The target was a GrpB family protein from Bacillaceae.

Target sequence: MFGLEQNRVSLSLHNDLWTEGFQKEKHRLRTILHAFTPPIEHIGSTAIPGLKAKPILDICIGIDNLSLFHQFPFKTLQHDQYHRLKNVQLDDRFVLAKFTDQTYTNKSVVLHIVERDSTTRSTLLLFRDYLTNHQESARLYEQLKRSLAKQFPTDPKAYTDGKKAFVQEILQKAGDHK

Starting minibinder sequence: QITQAQIDRFIARADVIEDNEFELDDEQKENLFNGLGLGGVSAETRREVLRLYREYRRAKRAAQ

Co-folded model of the target and the binder:
């Protein structure tokens, strides 16, 4: 009986730890970014119940205009171990990461700073919501990511490109079910 | 005292970070020394390792 109870607690604790971790970060980020009143959402694989994933929280933070990003309290964020990833250049967002230690080797949280009313934000939420309600699609996504990581272990562009068709199919399906 | 292997590890780690993530500021460089177990080296040693790192980066950029 110990093993069954421990397995159920481990599975529940696994999901609880990610959800609890997100809530702790959300409260902290809401305090730090109070002046921007941002919607703060859990996105990505750890936001999808039952999906096995690396324990990296993806958090979407909406602001009224991306130009407001230059007013962010970067010193306060850095004291909280969040560092802007300046070399990640995307047209639709800014990215910060929280690192697990001082070697900057492993990320524990990734922040996606997007415009509140952008297609980028709505797409991230729609993708999460669809996979949350369609466990078979979530399982297929997990299998695809695992396959791409094996096929392209040193080619991040090919890895990202290999996901595009699946993501587009999910977003099309999600739009059809609204 | 710092070994050549420790210097090489610092340079290799710093290089990967600055190629892929962000340019290290002074506080972030100090954090990296600490994270690699080099927090106890003298200020003189840290300055020398950082000088060697800057030389490495300049040589790398010139060869590209």
């Amino acid at each position: 009986m110990f093993g069954l109870e421990q397995n159920r607690v481990s599975l529940s604790l696994h999901n609880d730890l990610w959800t609890e971790g997100f809530q702790k970060e959300k409260h902290r980020l809401r305090t730090i970014l109070h002046a921007f009143t941002p919607p703060i959402e859990h996105i990505g694989s750890t936001a999808i119940p039952g999906l096995k994933a690396k324990p990296i929280l993806d958090i979407c933070i909406g602001i009224d205009n991306l130009s407001l990003f230059h007013q962010f309290p970067f010193k306060t964020l850095q004291h909280d171990q969040y560092h802007r990833l300046k070399n990640v250049q995307l047209d639709d967002r800014f990215v910060l990461a929280k690192f697990t230690d001082q070697t900057y080797t492993n990320k524990s949280v990734v922040l996606h700073i997007v415009e509140r009313d952008s297609t980028t934000r709505s797409t991230l939420l729609l993708f999460r919501d669809y996979l949350t309600n369609h466990q078979e699609s979530a399982r297929l996504y997990e299998q695809l990511k695992r396959s791409l990581a094996k096929q392209f272990p040193t080619d991040p562009k090919a890895y990202t490109d290999g996901k595009k068709a699946f993501v587009q199919e999910i977003l099309q399906k999600a739009g059809d079910h609204k | 005292q710092i070994t050549q292997a420790q210097i090489d590890r610092f340079i290799a780690r710093a290089d990967v970070i600055e190629d892929n993530e962000f340019e290290l500021d002074d506080e972030q460089k100090e954090n990296l020394f600490n994270g690699l177990g080099l927090g106890g080296v003298s200020a003189e040693t840290r300055r020398e390792v950082l000088r060697l790192y800057r030389e490495y980066r300049r040589a790398k950029r010139a060869a590209q």

All structures and effects on binding described here are a computer model's estimates, not measurements.

The first candidate, bearing asparagine in place of Gln28 in the binder's second helix, was predicted to engage the target more tightly than the starting design. Glutamine had packed against the target's Gln78, His83 and Tyr104 and hydrogen-bonded to His83. Asparagine traded these for a hydrogen bond to Tyr104, while the binder's Glu21 settled against the target's Phe99. The shorter side chain perhaps let the surfaces fit more comfortably. This became the best design so far.

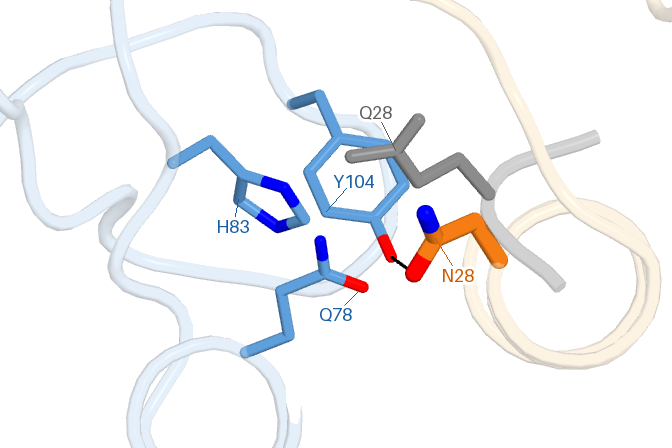
Asparagine (orange) in place of Gln28 (gray), with the target's Gln78, His83 and Tyr104 (blue). Only one of the repeated predictions is pictured each time, with dashes for its possible hydrogen bonds; a bond that most other predictions lack is treated as absent in the text.

With glycine in place of Arg13, methionine in place of Phe22 and lysine in place of Glu27, the predicted interaction was strongly disfavoured. Phe22, in the loop after the first helix, had rested against the target's His83, Phe99 and Tyr104. Arg13 had hydrogen-bonded to the backbone of target Thr103, and Glu27 to target His79. No reliable binding arrangement emerged, and the effects of the swaps could not be separated.

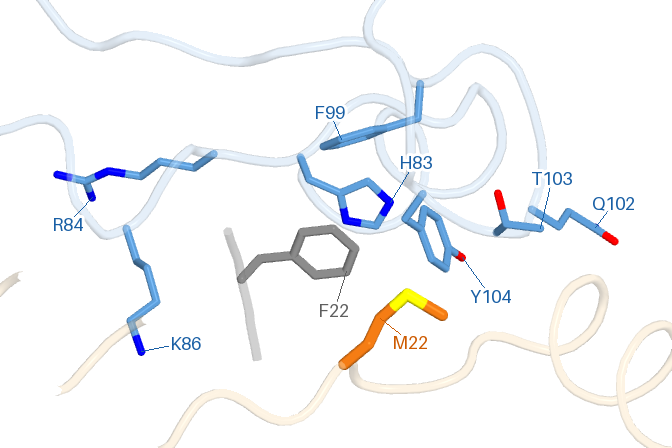
Methionine in place of Phe22, overlaid on the earlier complex near target His83, Phe99 and Tyr104.

With valine adopted in place of Glu21, the target was expected to be held far more weakly. This first-helix glutamate had paired its backbone with that of target Lys86, lain against Phe99 and formed a salt bridge with Lys107. The model could not place the valine variant with confidence, plausibly because a short, branched side chain could not reach across to the lysine.

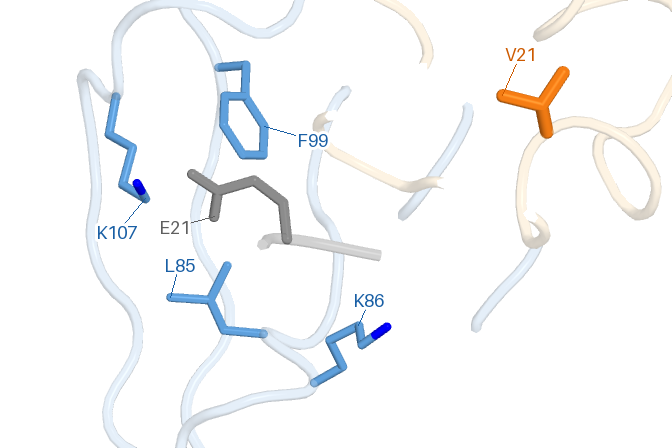
Valine in place of Glu21, overlaid on the earlier complex near target Phe99 and Lys107.

The computed affinity conferred by tyrosine in place of Asn28 trailed that of the best design so far by a wide margin. Tyrosine gave up the hydrogen bond to target Tyr104, but packed against that residue and His83 and hydrogen-bonded to His83. These contacts did not explain the loss, although the ring may have been too bulky for the site.

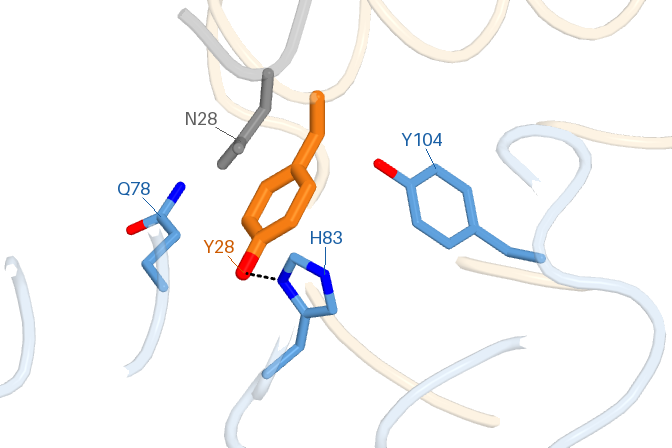
Tyrosine in place of Asn28, with target Gln78, His83 and Tyr104.

Histidine in place of Arg13, lysine in place of Phe22 and methionine in place of Leu32 together made a heavy loser for predicted binding. The swaps altered both residues touching target Thr103, Arg13 by a hydrogen bond and Leu32 by packing, and put a charge where phenylalanine had met the target's aromatic rings. Any of these might explain why no dependable complex was found.

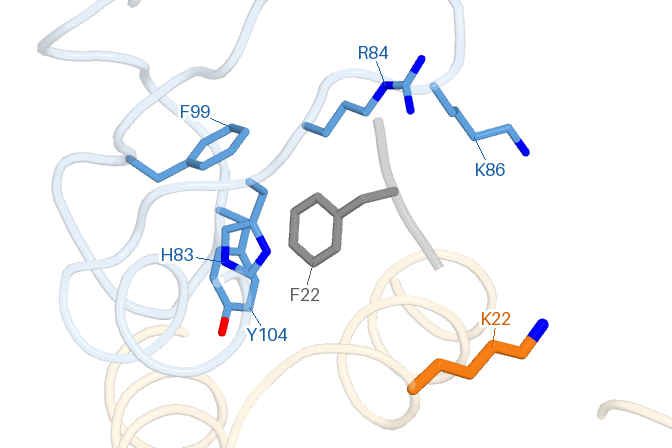
Lysine in place of Phe22, overlaid on the earlier complex near target His83, Phe99 and Tyr104.

The binder bearing phenylalanine in place of Tyr53 was predicted to engage the target less tightly than the best design so far. Neither residue, in the third helix, made lasting contact with the target, so any effect of removing the hydroxyl was presumably indirect. The binder's Glu18 and Asn31 lost hydrogen bonds to target Lys86 and Gln102, while its Arg13 gained one to the Tyr104 backbone and its Leu36 packed against Thr103.

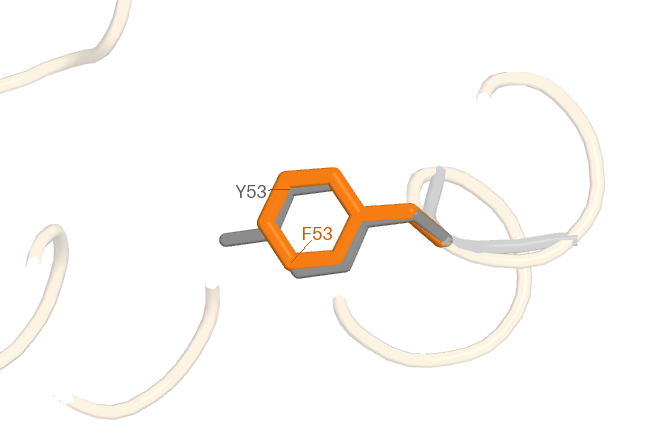
Phenylalanine in place of Tyr53, with the old binder overlaid on the new pose.

With glutamine in place of Glu21, valine in place of Asn28 and tyrosine in place of Gly35, the modelled interaction was heavily disfavoured. Glutamine lacked the charge for the salt bridge to target Lys107, valine could not hydrogen-bond to Tyr104, and tyrosine added bulk where glycine had only grazed Gln102 and Thr103. The binder's placement became uncertain, with no single swap identifiable as the cause.

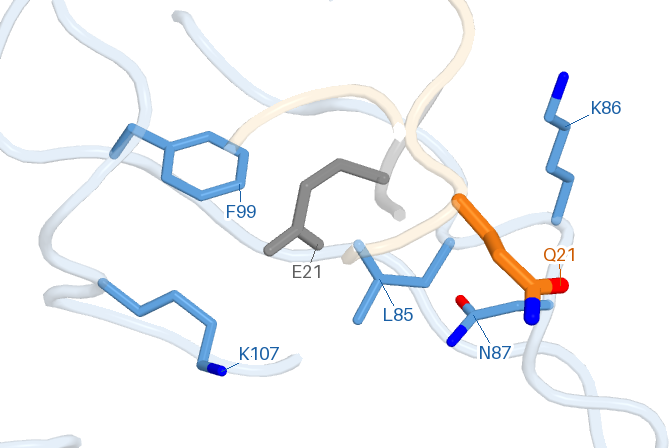
Glutamine in place of Glu21, with target Lys86, Phe99 and Lys107.

With glutamine adopted in place of Asn20, the predicted hold on the target was much weaker. This first-helix asparagine had merely brushed the target's Asn87, yet lengthening it left no convincing docked structure. The contacts offered no explanation.

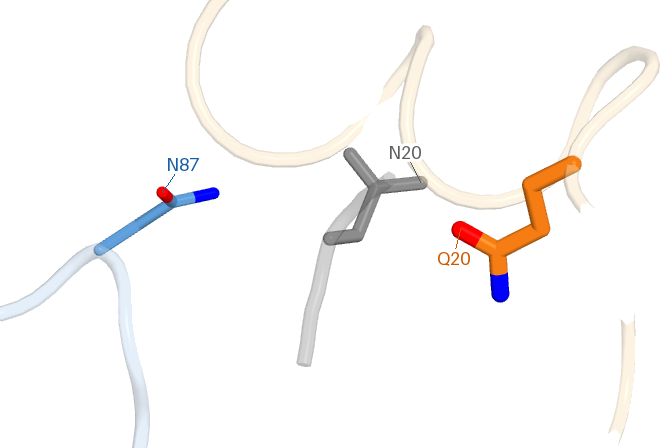
Glutamine in place of Asn20, overlaid on the earlier complex near target Asn87.

The predicted affinity conferred by serine in place of Glu21 fell short of that of the best design so far. Serine kept the backbone pairing with target Lys86 and found a hydrogen bond to Gln6, but lost the Phe99 packing and the Lys107 salt bridge. The binder's Glu18 also let go of Lys86. As with valine, the side chain seemed too short.

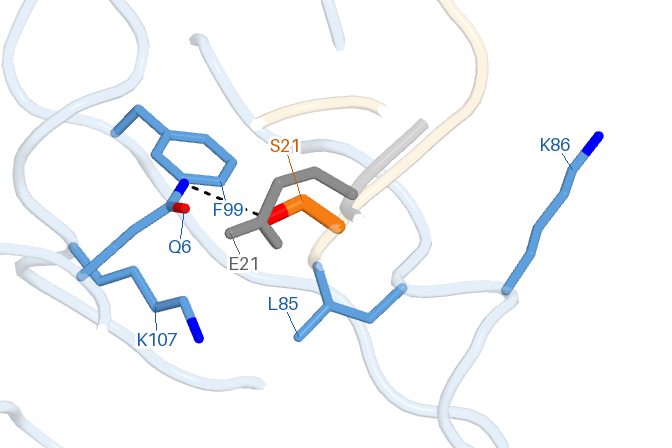
Serine in place of Glu21, with target Gln6, Lys86, Phe99 and Lys107.

Aspartate in place of Phe22, with isoleucine in place of both Leu24 and Leu36, was a decisive loser in predicted binding. Leu24 had lain against target Tyr104, and Leu36 had only skimmed Thr103. No trustworthy complex resulted. A small, charged group among the target's aromatic rings was a likely liability, though it was not tested alone.

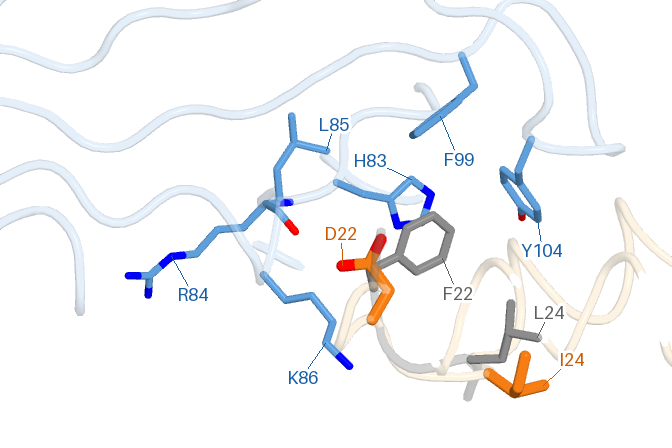
Aspartate and isoleucine in place of Phe22 and Leu24, overlaid on the earlier complex near target Phe99 and Tyr104.

The binder bearing asparagine in place of Asp19 was expected to engage the target about as tightly as the best design so far, which was retained. Both versions of this first-helix residue made a backbone hydrogen bond to target Asn87, so the charge apparently mattered little.

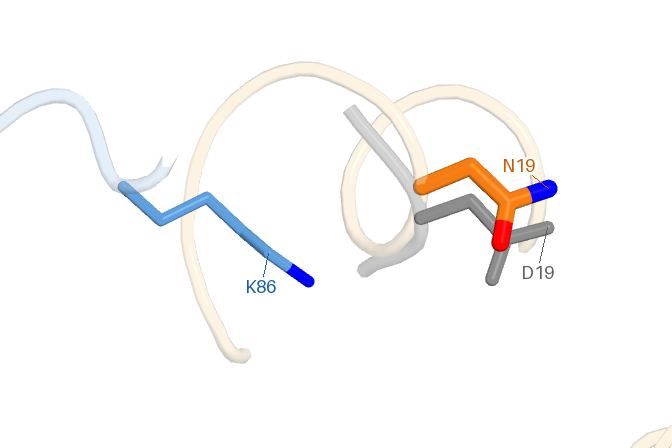
Asparagine in place of Asp19, with target Lys86.

With serine in place of Glu21, alanine in place of Phe22 and asparagine in place of Glu27, the computed interaction was sharply disfavoured. The shorter side chains withdrew much of what had touched target His83, Phe99, Tyr104 and Lys107, and changed the hydrogen-bonding partner of His79. Serine alone had still docked, so the other swaps probably contributed to the absence of a credible complex.

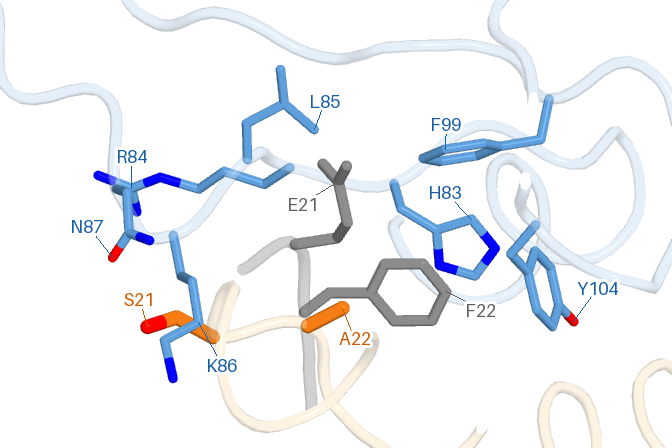
Serine and alanine in place of Glu21 and Phe22, overlaid on the earlier complex near target Phe99 and Tyr104.

With arginine adopted in place of Phe22, the target was predicted to be held far more weakly, and the model settled on no reliable arrangement. Here the change at position 22 stood alone. A flexible, charged side chain was evidently a poor substitute for a nonpolar ring against the target's His83, Phe99 and Tyr104.

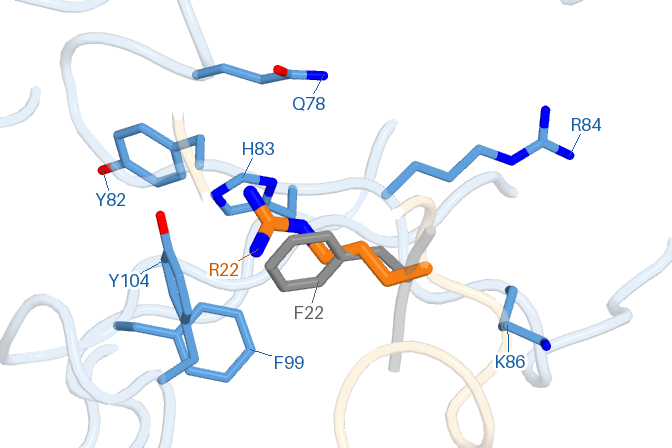
Arginine in place of Phe22, overlaid on the earlier complex near target His83, Phe99 and Tyr104.

The modelled affinity conferred by lysine in place of Asp25 lagged far behind that of the best design so far. The loop aspartate had lightly touched the target's Lys75 and Gln78, whereas lysine formed no persistent contact. Repulsion from Lys75 was a possible cause, as was losing an aspartate suited to capping the start of the binder's second helix.

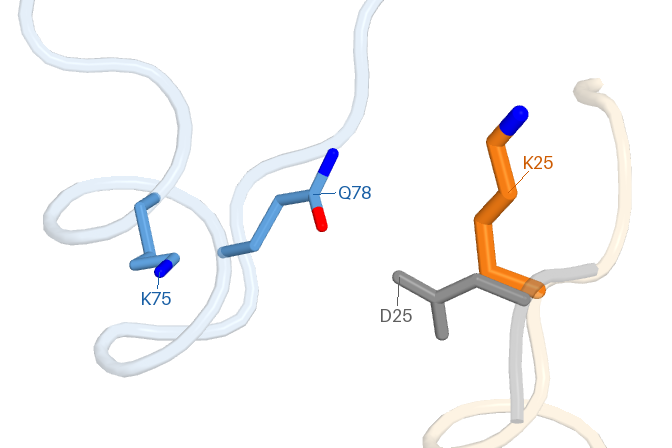
Lysine in place of Asp25, with target Lys75 and Gln78.

Tyrosine in place of Phe22, with serine in place of both Asn31 and Leu36, amounted to a severe loser for predicted binding, and the binder's position was left in doubt. Tyrosine preserved the ring, but serine may have been too short to reproduce Asn31's hydrogen bonds to target Gln102 and Tyr104. Leu36 had been marginal to the interface. The added hydroxyl at position 22 could not be judged separately.

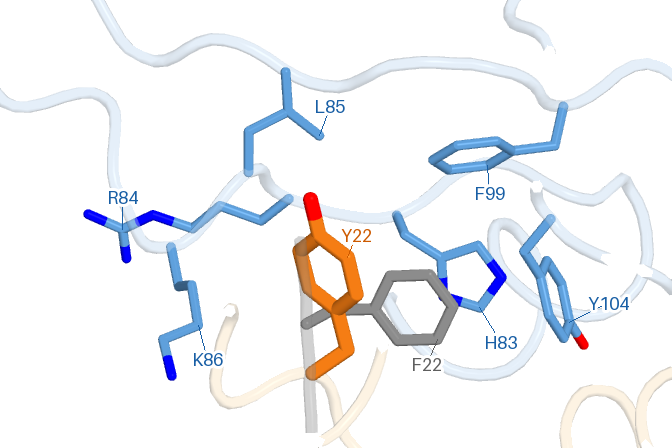
Tyrosine in place of Phe22, overlaid on the earlier complex near target His83, Phe99 and Tyr104.

The binder bearing glutamine in place of Asn20, tyrosine in place of Glu21 and isoleucine in place of Asn28 was predicted to engage the target more tightly than the best design so far, and succeeded it. Tyr21 packed against target Leu85, Phe99 and Lys107, replaced the salt bridge with a hydrogen bond to Lys107, and paired its backbone with both Lys86 and Asn87. Ile28 exchanged the hydrogen bond to target Tyr104 for packing against that ring and His83, and the binder's Asp25 and Glu27 gained hydrogen bonds to Gln78. Gln20, damaging alone, still only brushed target Asn87. Broader nonpolar contact plausibly helped, but no single swap could be credited.

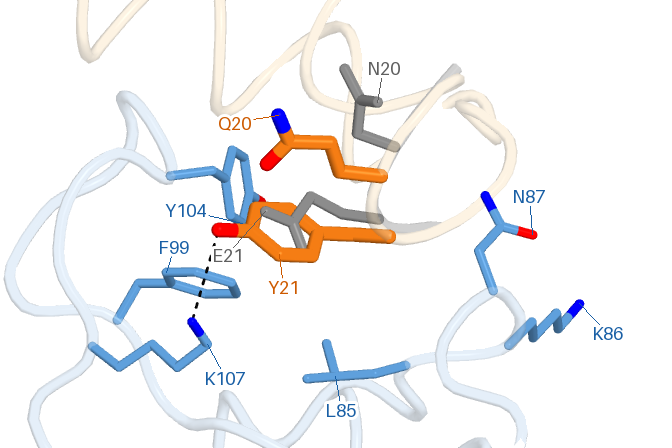
Tyrosine and glutamine in place of Glu21 and Asn20, with target Leu85, Asn87, Phe99 and Lys107.

With asparagine in place of Asp19, isoleucine in place of Phe22 and alanine in place of Gly35 in this new background, the predicted interaction was strongly disfavoured. No secure docking was found. The swap at position 19 had earlier been neutral, so suspicion fell on losing the ring that met target His83, Leu85, Phe99 and Tyr104, or on alanine crowding Gln102 and Thr103.

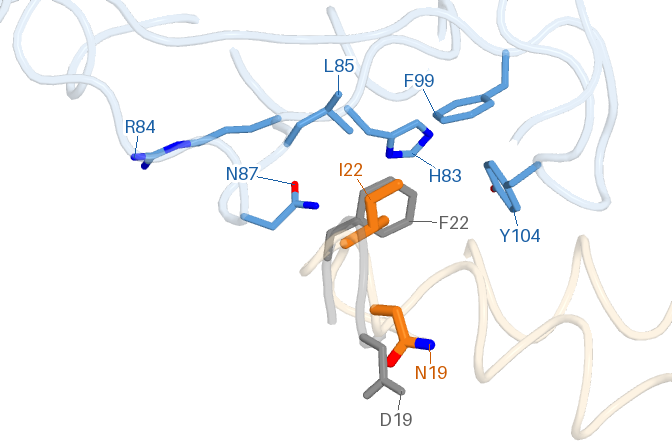
Isoleucine and asparagine in place of Phe22 and Asp19, with target His83, Asn87, Phe99 and Tyr104.

The best design overall carried Gln20, Tyr21 and Ile28. It was predicted to bind far better than the starting design, through a confidently modelled interface.

Final sequence: QITQAQIDRFIARADVIEDQYFELDDEIKENLFNGLGLGGVSAETRREVLRLYREYRRAKRAAQ

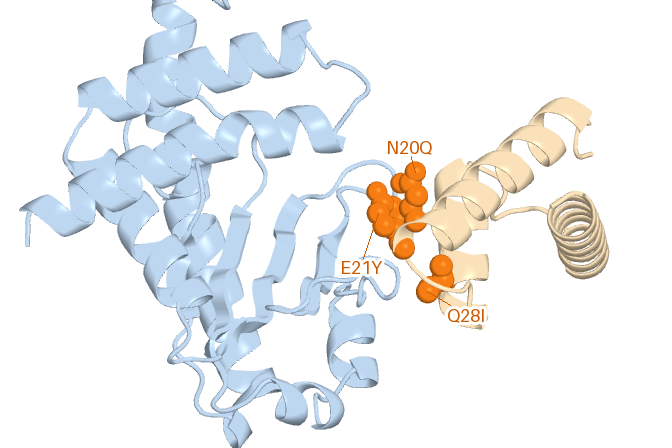
The final complex, with the target pale blue, the binder pale orange and the side chains changed from the start as orange spheres.

The predictions favoured a binder that covered the target's His83, Leu85, Phe99 and Tyr104 with nonpolar side chains and surrounded them with hydrogen bonds. Phenylalanine at binder position 22 appeared central: every candidate lacking it fared far worse, although only arginine was tried alone. Position 21 favoured a side chain long enough to reach target Phe99 and Lys107, as tyrosine and glutamate did. Position 28 suited the compact isoleucine or asparagine.

Around this core, the favoured design used Asn31 to hydrogen-bond to target Gln102 and Tyr104, Asp25 and Glu27 to reach Gln78, and backbone contacts from residues 18, 19 and 21 to meet the loop at Lys86 and Asn87. Its Ile17 packed against target Tyr104, and its Arg13 and Leu32 against Thr103. The predictions argued against short side chains at binder position 21, a bulky ring at 28, positive charge at 22 or 25, and assuming that peripheral residues such as 20 or 53 could be changed freely.